Biochemist: Which surface does this 79-residue minibinder cover on its target, a DUF1493 domain-containing protein from Pseudomonas?

Target sequence: MHLAPGFPDDANMRQLMQLLHEEIGLPERKALHLKTAINLDLDCDGADARHLLLALEEQFELDLADFDSYRYFQPEGFDPHLKRRAKGRGDKLPLTIGMLYQAIKLRRWDTRALESL

Starting binder: MSEEELRRAYRGFIERYGPDAPFKTFEEFAKARRKILEKLAESRRELRRAEAAGDRAAAEEARRKIEKLERRLRELEGQ

Predicted structure:
Amino acid sequence: MHLAPGFPDDANMRQLMQLLHEEIGLPERKALHLKTAINLDLDCDGADARHLLLALEEQFELDLADFDSYRYFQPEGFDPHLKRRAKGRGDKLPLTIGMLYQAIKLRRWDTRALESL
Amino acid sequence: MSEEELRRAYRGFIERYGPDAPFKTFEEFAKARRKILEKLAESRRELRRAEAAGDRAAAEEARRKIEKLERRLRELEGQ
């Protein structure tokens, strides 16, 4: 695993990377960037996301009141065989490592600010 | 897994992941492995409950989770 130049080297980033490995896994043979999307590039699905978000809230005391999981993941219990593509996987926004790190520094999720990164 | 085997797995993990490895100590590595094993046990219980209830969607979701966790455990252990 290789972190691209420009990754912060502080306690928050180290703890975030440990959490990501614990909850969703990190690739052994891939370069990771702040723009790497956990939901699109790292195989984080809706169930993984729920556990990840609970851990983020607990470990970083992160305020998730503004977080809308539907922007990034399918709802849990969603049956893709029964619904139109617009409610499906192809239209989800990237949820990046950089967004998670910045939210941790702010101690809250601010969708407009984080999606503008 | 014995402590000796686990310490060998940790050293192999550090060699494979390199200086950017997400765990800095054997204790952090061992804790991460325990968390994966706990999630596997929980997911296997979820699968059994879903099968008993005839809930095919929940069973499929639990099976996918188990497959992901087993892959992660193999990668962590260097298999």

Structural biologist: A largely acidic one. It takes in the target's helical stretch from Q18 to I24, including E22 and E23, the loop that follows, the N-terminus, and a patch around D43, D45 and D48. All structures here are predicted, and every binding outcome is computed from them rather than measured.

Biochemist: True or false: K35→N + R72→N + L76→S in the binder strengthens binding.

Structural biologist: False; predicted binding gets weaker. In the starting binder, K35 forms a salt bridge with target E22, R72 hydrogen-bonds to the target backbone from H21 to E23, and L76 only grazes target H21. The mutant cannot be placed reliably, and no single change can take the blame.

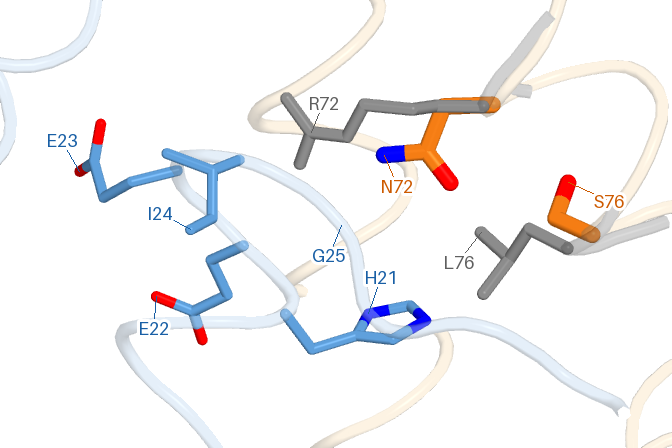
R72→N + L76→S overlaid on the earlier pose, with old side chains in gray, new ones in orange and target residues H21 to G25 in blue. These views use one predicted model apiece and draw its polar contacts as dashes; only those that persist from model to model count as bonds in the text.

Biochemist: Does A32→E + K35→M make it bind better?

Structural biologist: No, it is predicted to bind far worse, with no dependable binding position. Methionine cannot keep K35's salt bridge to target E22, and binder position 32, which lightly touches that glutamate, becomes acidic. Lost attraction and added repulsion could both contribute.

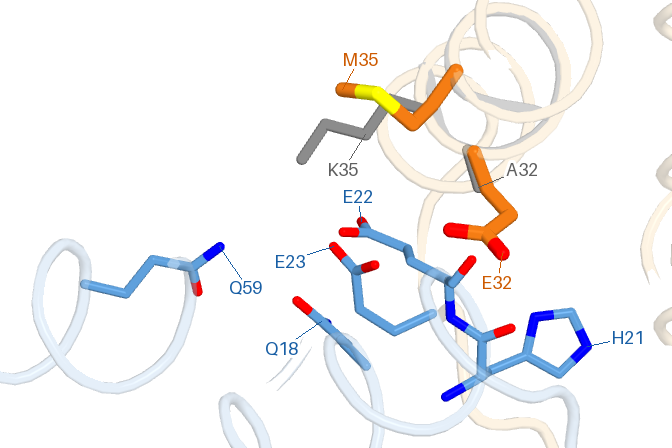
A32→E + K35→M overlaid on the earlier pose, near target Q18, H21, E22 and E23.

Biochemist: Does K39→R render the binder less effective?

Structural biologist: No, more effective in the prediction. Arginine at this site in helix 2 keeps lysine's salt bridge to target E23 and also rests against target H51, perhaps because its broad, flat end suits the histidine ring. This mutant becomes the current lead, on which further changes are made.

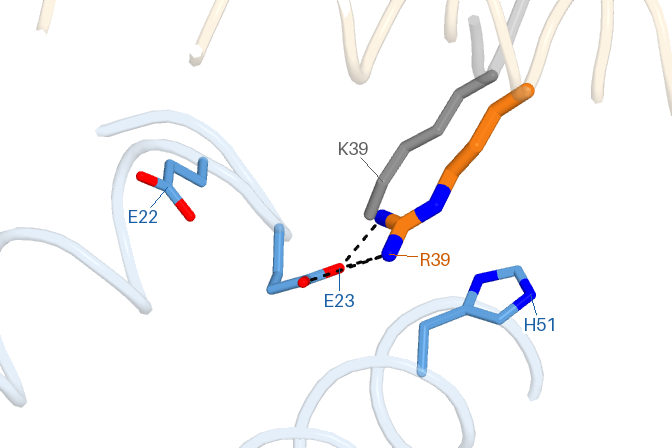
K39→R with target E22, E23 and H51.

Biochemist: True or false: K35→M alone strengthens binding.

Structural biologist: False; modelled binding is much weaker, and the placement is uncertain. In the current lead, K35 pairs with target E22 and E23. Methionine is similarly long but uncharged, which suggests that the charge is what counts.

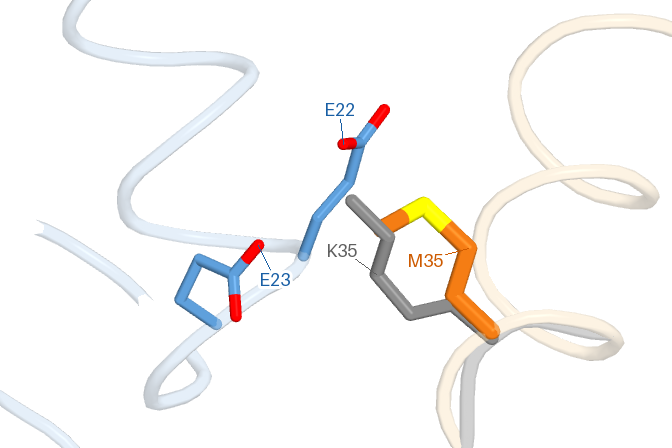
K35→M overlaid on the earlier pose, beside target E22 and E23.

Biochemist: Does A32→K + R71→H + R72→Y improve binding?

Structural biologist: No, predicted binding is far worse, and no convincing complex emerges. Binder A32 and R71 only brush target E22 and D43, respectively, whereas R72 hydrogen-bonds to the backbone of target E23, lies against I24 and pairs with D48. Losing that arginine is a plausible cause, but the changes come together.

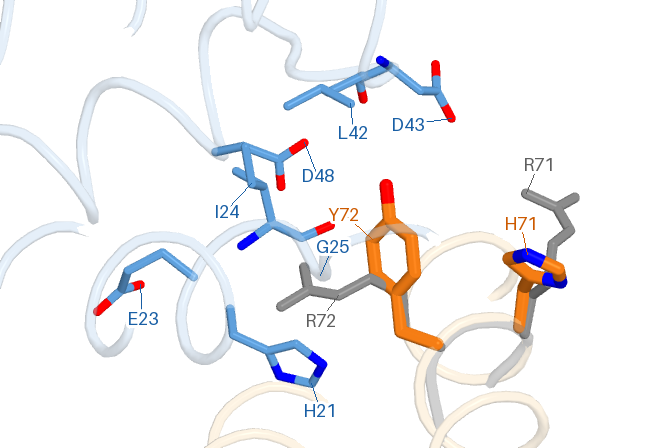
R71→H + R72→Y overlaid on the earlier pose, near target E23, I24, D43 and D48.

Biochemist: Is the binder less effective with just R72→G?

Structural biologist: Yes, far less by prediction, with no reliable placement. Glycine has no side chain to reach target E23, I24 or D48, and it may also loosen the binder's helix 3. Here the loss can be traced to position 72 alone.

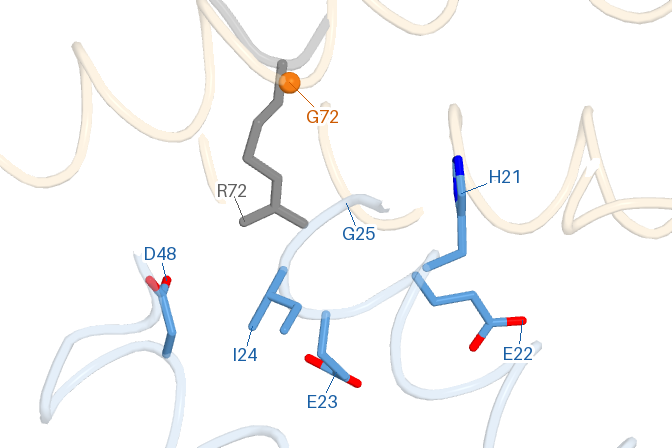
R72→G overlaid on the earlier pose, with target H21 to G25 and D48.

Biochemist: True or false: R39→H strengthens binding.

Structural biologist: False; predicted binding is essentially unchanged. Histidine gives up the salt bridge to target E23 but still sits against target H51. A polar side chain that reaches H51 may therefore be enough. The current lead keeps R39.

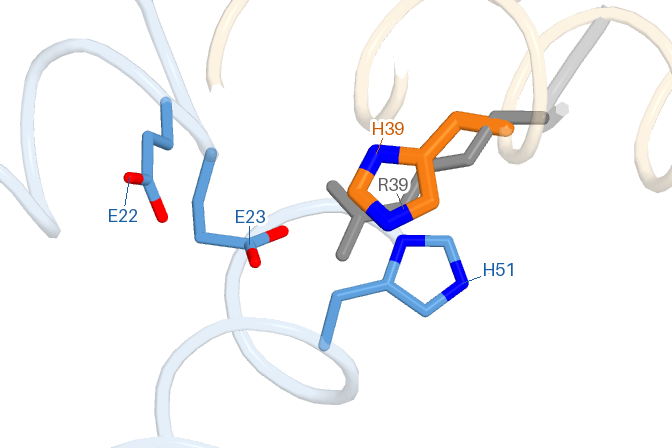
R39→H with target E22, E23 and H51.

Biochemist: Quick question: does K31→R make it bind better?

Structural biologist: Yes, computed binding goes up. Binder K31, in helix 2, has no lasting contact with the target, while arginine forms a salt bridge with target E22. The charge is the same, so reach or hydrogen-bonding geometry probably explains it. R31 joins R39 in the current lead.

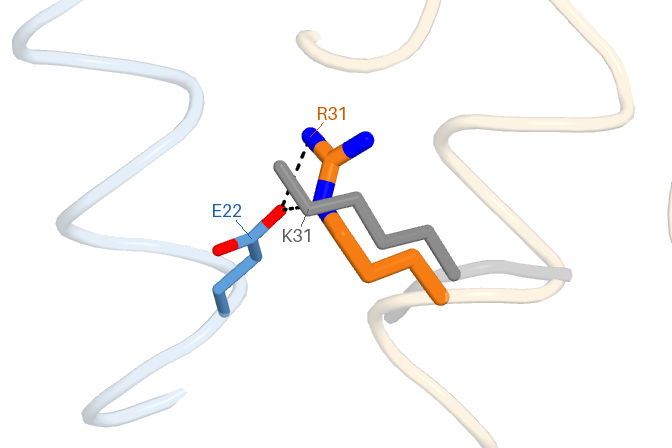
K31→R beside target E22.

Biochemist: Does K24→I render the binder less effective?

Structural biologist: Yes, less effective in the model. K24, in the loop after helix 1, makes no consistent contact, and isoleucine settles against target Q18 and H21. But binder P22 and F23 both lose H21, and a backbone hydrogen bond to Q18 passes from P22 to F23. Binder Y17 and F23 also gain packing elsewhere, so the contacts do not clearly explain the decline. The current lead stays as it is.

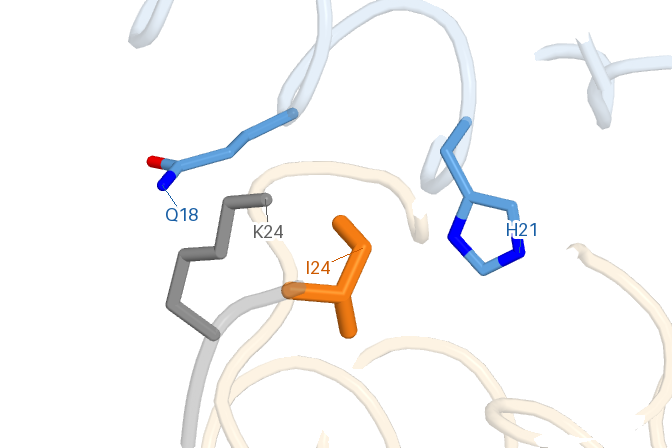
K24→I with target Q18 and H21.

Biochemist: True or false: R39→V strengthens binding.

Structural biologist: False; predicted binding drops sharply, leaving no trustworthy arrangement. Valine is nonpolar, so it cannot pair with target E23, and it is probably too short to replace arginine against target H51.

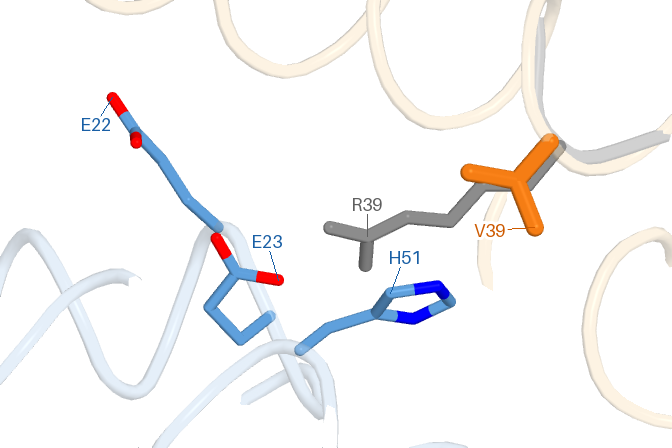
R39→V overlaid on the earlier pose, near target E22, E23 and H51.

Biochemist: Does F13→S + R31→N + K65→D make it bind better?

Structural biologist: Yes, predicted binding goes up greatly, and this becomes the current lead. The contacts offer no clear reason. S13 in helix 1 loses phenylalanine's packing against target H21, N31 loses the salt bridge to target E22, and position 65 in helix 3 still only skims target A47.

Elsewhere, binder Y17 gains a backbone hydrogen bond with target M1 and packing against L26, and binder E28 meets target Q18, while binder P22 and F23 lose some contacts. The interface may be settling differently, but no individual change earns the credit.

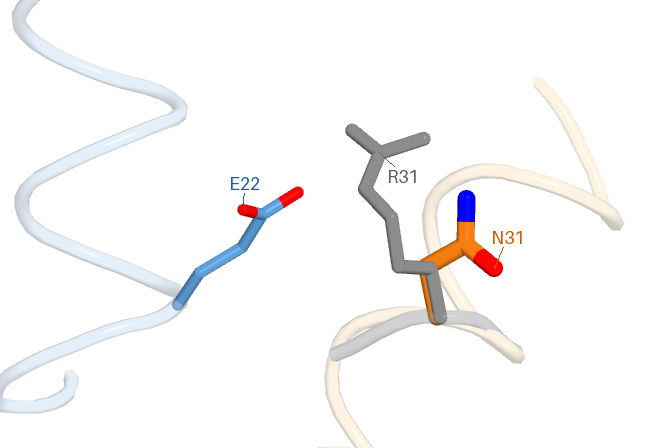
R31→N beside target E22.

Biochemist: Does R39→L make the binder less effective?

Structural biologist: Yes, it is expected to be far less effective, and its position on the target is unresolved. In the current lead, R39 pairs with target E23 and both touches and hydrogen-bonds to target H51. Leucine is longer than valine and suits a helix well, so missing polarity looks like their shared problem.

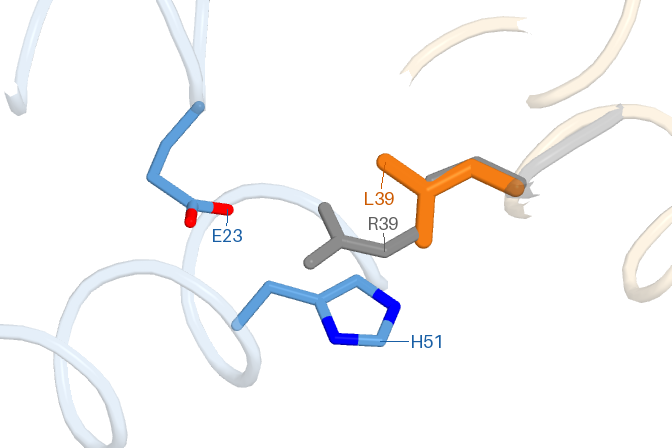
R39→L overlaid on the earlier pose, with target E23 and H51.

Biochemist: True or false: K24→I + N31→R strengthens binding.

Structural biologist: True, modelled binding improves, and both changes enter the current lead. R31 restores packing and a salt bridge with target E22, which asparagine hardly reaches, and I24 rests on target H21, where lysine has no stable contact. Binder D20 gains a hydrogen bond to target H2, and binder F23 gains target M1 and M17, while binder Y17 and P22 lose some packing.

Since K24→I alone is unfavorable in the earlier background, either arginine outweighs it or isoleucine fits better in this one. The pair cannot tell us which.

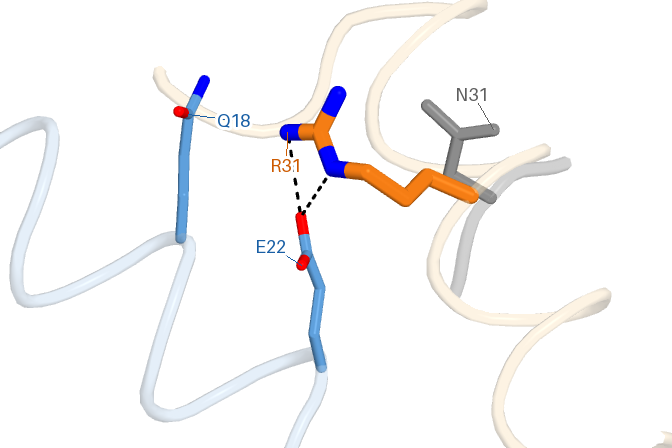
N31→R with target Q18 and E22.

Biochemist: Does R31→F give better binding?

Structural biologist: No, computed binding is far worse, without a credible bound position. Phenylalanine cannot replace the salt bridge to target E22. Asparagine lacks that bridge too, yet appears in a favorable mutant, so a bulky nonpolar ring beside the carboxylate may carry its own cost.

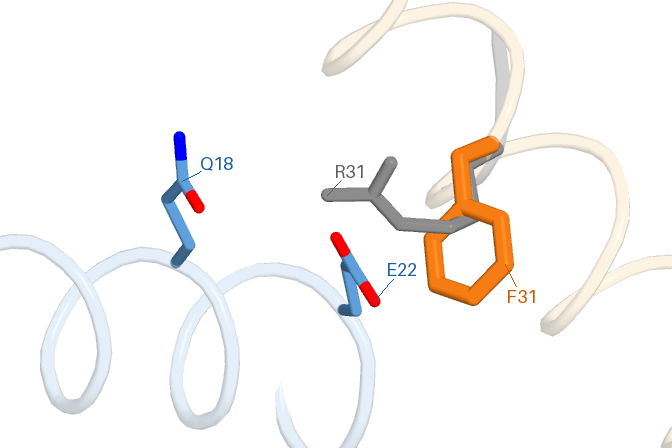
R31→F overlaid on the earlier pose, near target Q18 and E22.

Biochemist: Does E42→D + R72→M render the binder less effective?

Structural biologist: Yes, far less in the prediction, which gives no dependable complex. Binder E42, in helix 2, only grazes target H51. Binder R72 hydrogen-bonds to the backbone of target E23 and I24 and pairs with D48, and methionine can do neither. That fits the glycine result, although E42→D could contribute.

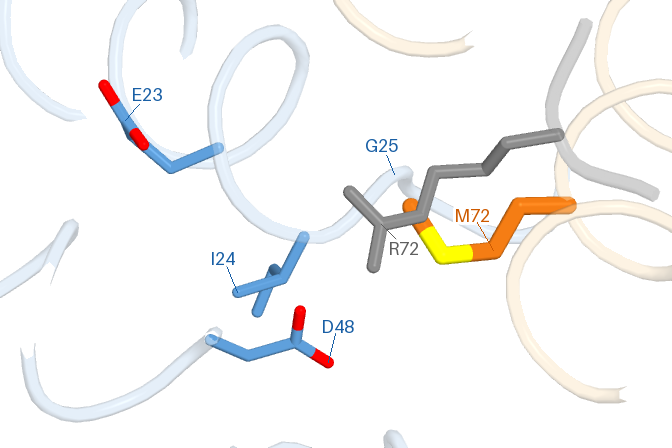
R72→M overlaid on the earlier pose, with target E23, I24, G25 and D48.

Biochemist: True or false: D20→S strengthens binding.

Structural biologist: False; predicted binding gets weaker, so D20 stays. This binder loop residue hydrogen-bonds to target H2 and the backbone of L3, whereas serine merely lies against target M1 and L3. Binder P22 gains packing, but binder F23 loses target M1 and M17 and its backbone hydrogen bond to Q18. Aspartate may hold the loop in place at the target's N-terminus.

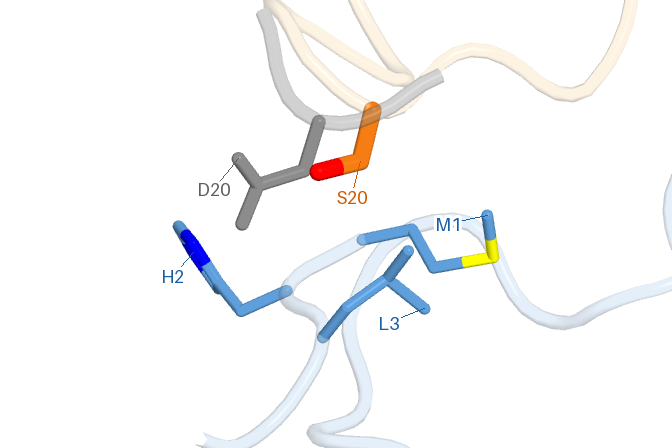
D20→S with target M1, H2 and L3.

Biochemist: Which design ranks best overall?

Structural biologist: The one carrying F13→S + K24→I + K31→R + K39→R + K65→D. It is predicted to bind far better than the start, and its interface is modelled with confidence.

Its sequence: MSEEELRRAYRGSIERYGPDAPFITFEEFARARRKILERLAESRRELRRAEAAGDRAAAEEARRDIEKLERRLRELEGQ

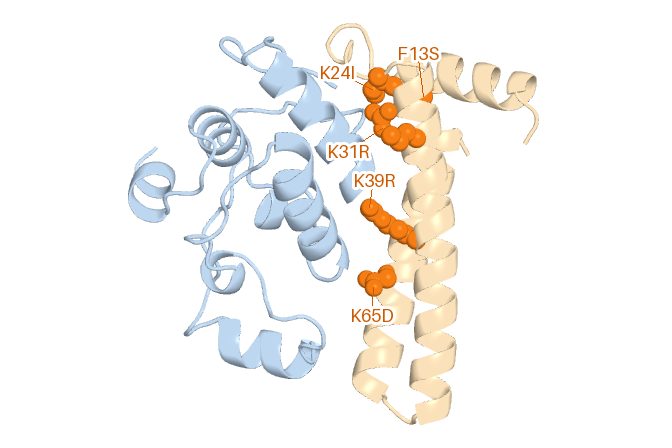
The whole final complex, with the target in pale blue, the binder in pale orange and side chains that differ from the start as orange spheres.

Biochemist: So what does this target want from a binder?

Structural biologist: The predictions favor long, positively charged side chains facing its acidic surface. On binder helix 2, that means R31 against target E22 and K35 spanning target E22 and E23. Binder position 39 favors a polar side chain that reaches target H51, with arginine and histidine about equal. On helix 3, R72 engages both the target backbone and D48. Binder K68 pairs with target D43, D45 and D48, though no mutant tests it.

Toward the target's N-terminus, the predictions favor binder D20 for its hydrogen bonds. The binder's aromatic Y17 and F23 pack around target M1 and L26, and binder R16 pairs with target E28, although their importance rests on contacts alone. Binder S13, I24 and D65 are supported only in combination.

The things to avoid are nonpolar replacements at binder positions 31, 35 and 39, losing the arginine at 72, and trimming D20 to serine. In this binder, a side chain can gain contacts while its neighbors lose them, so judge each change by the whole predicted interface.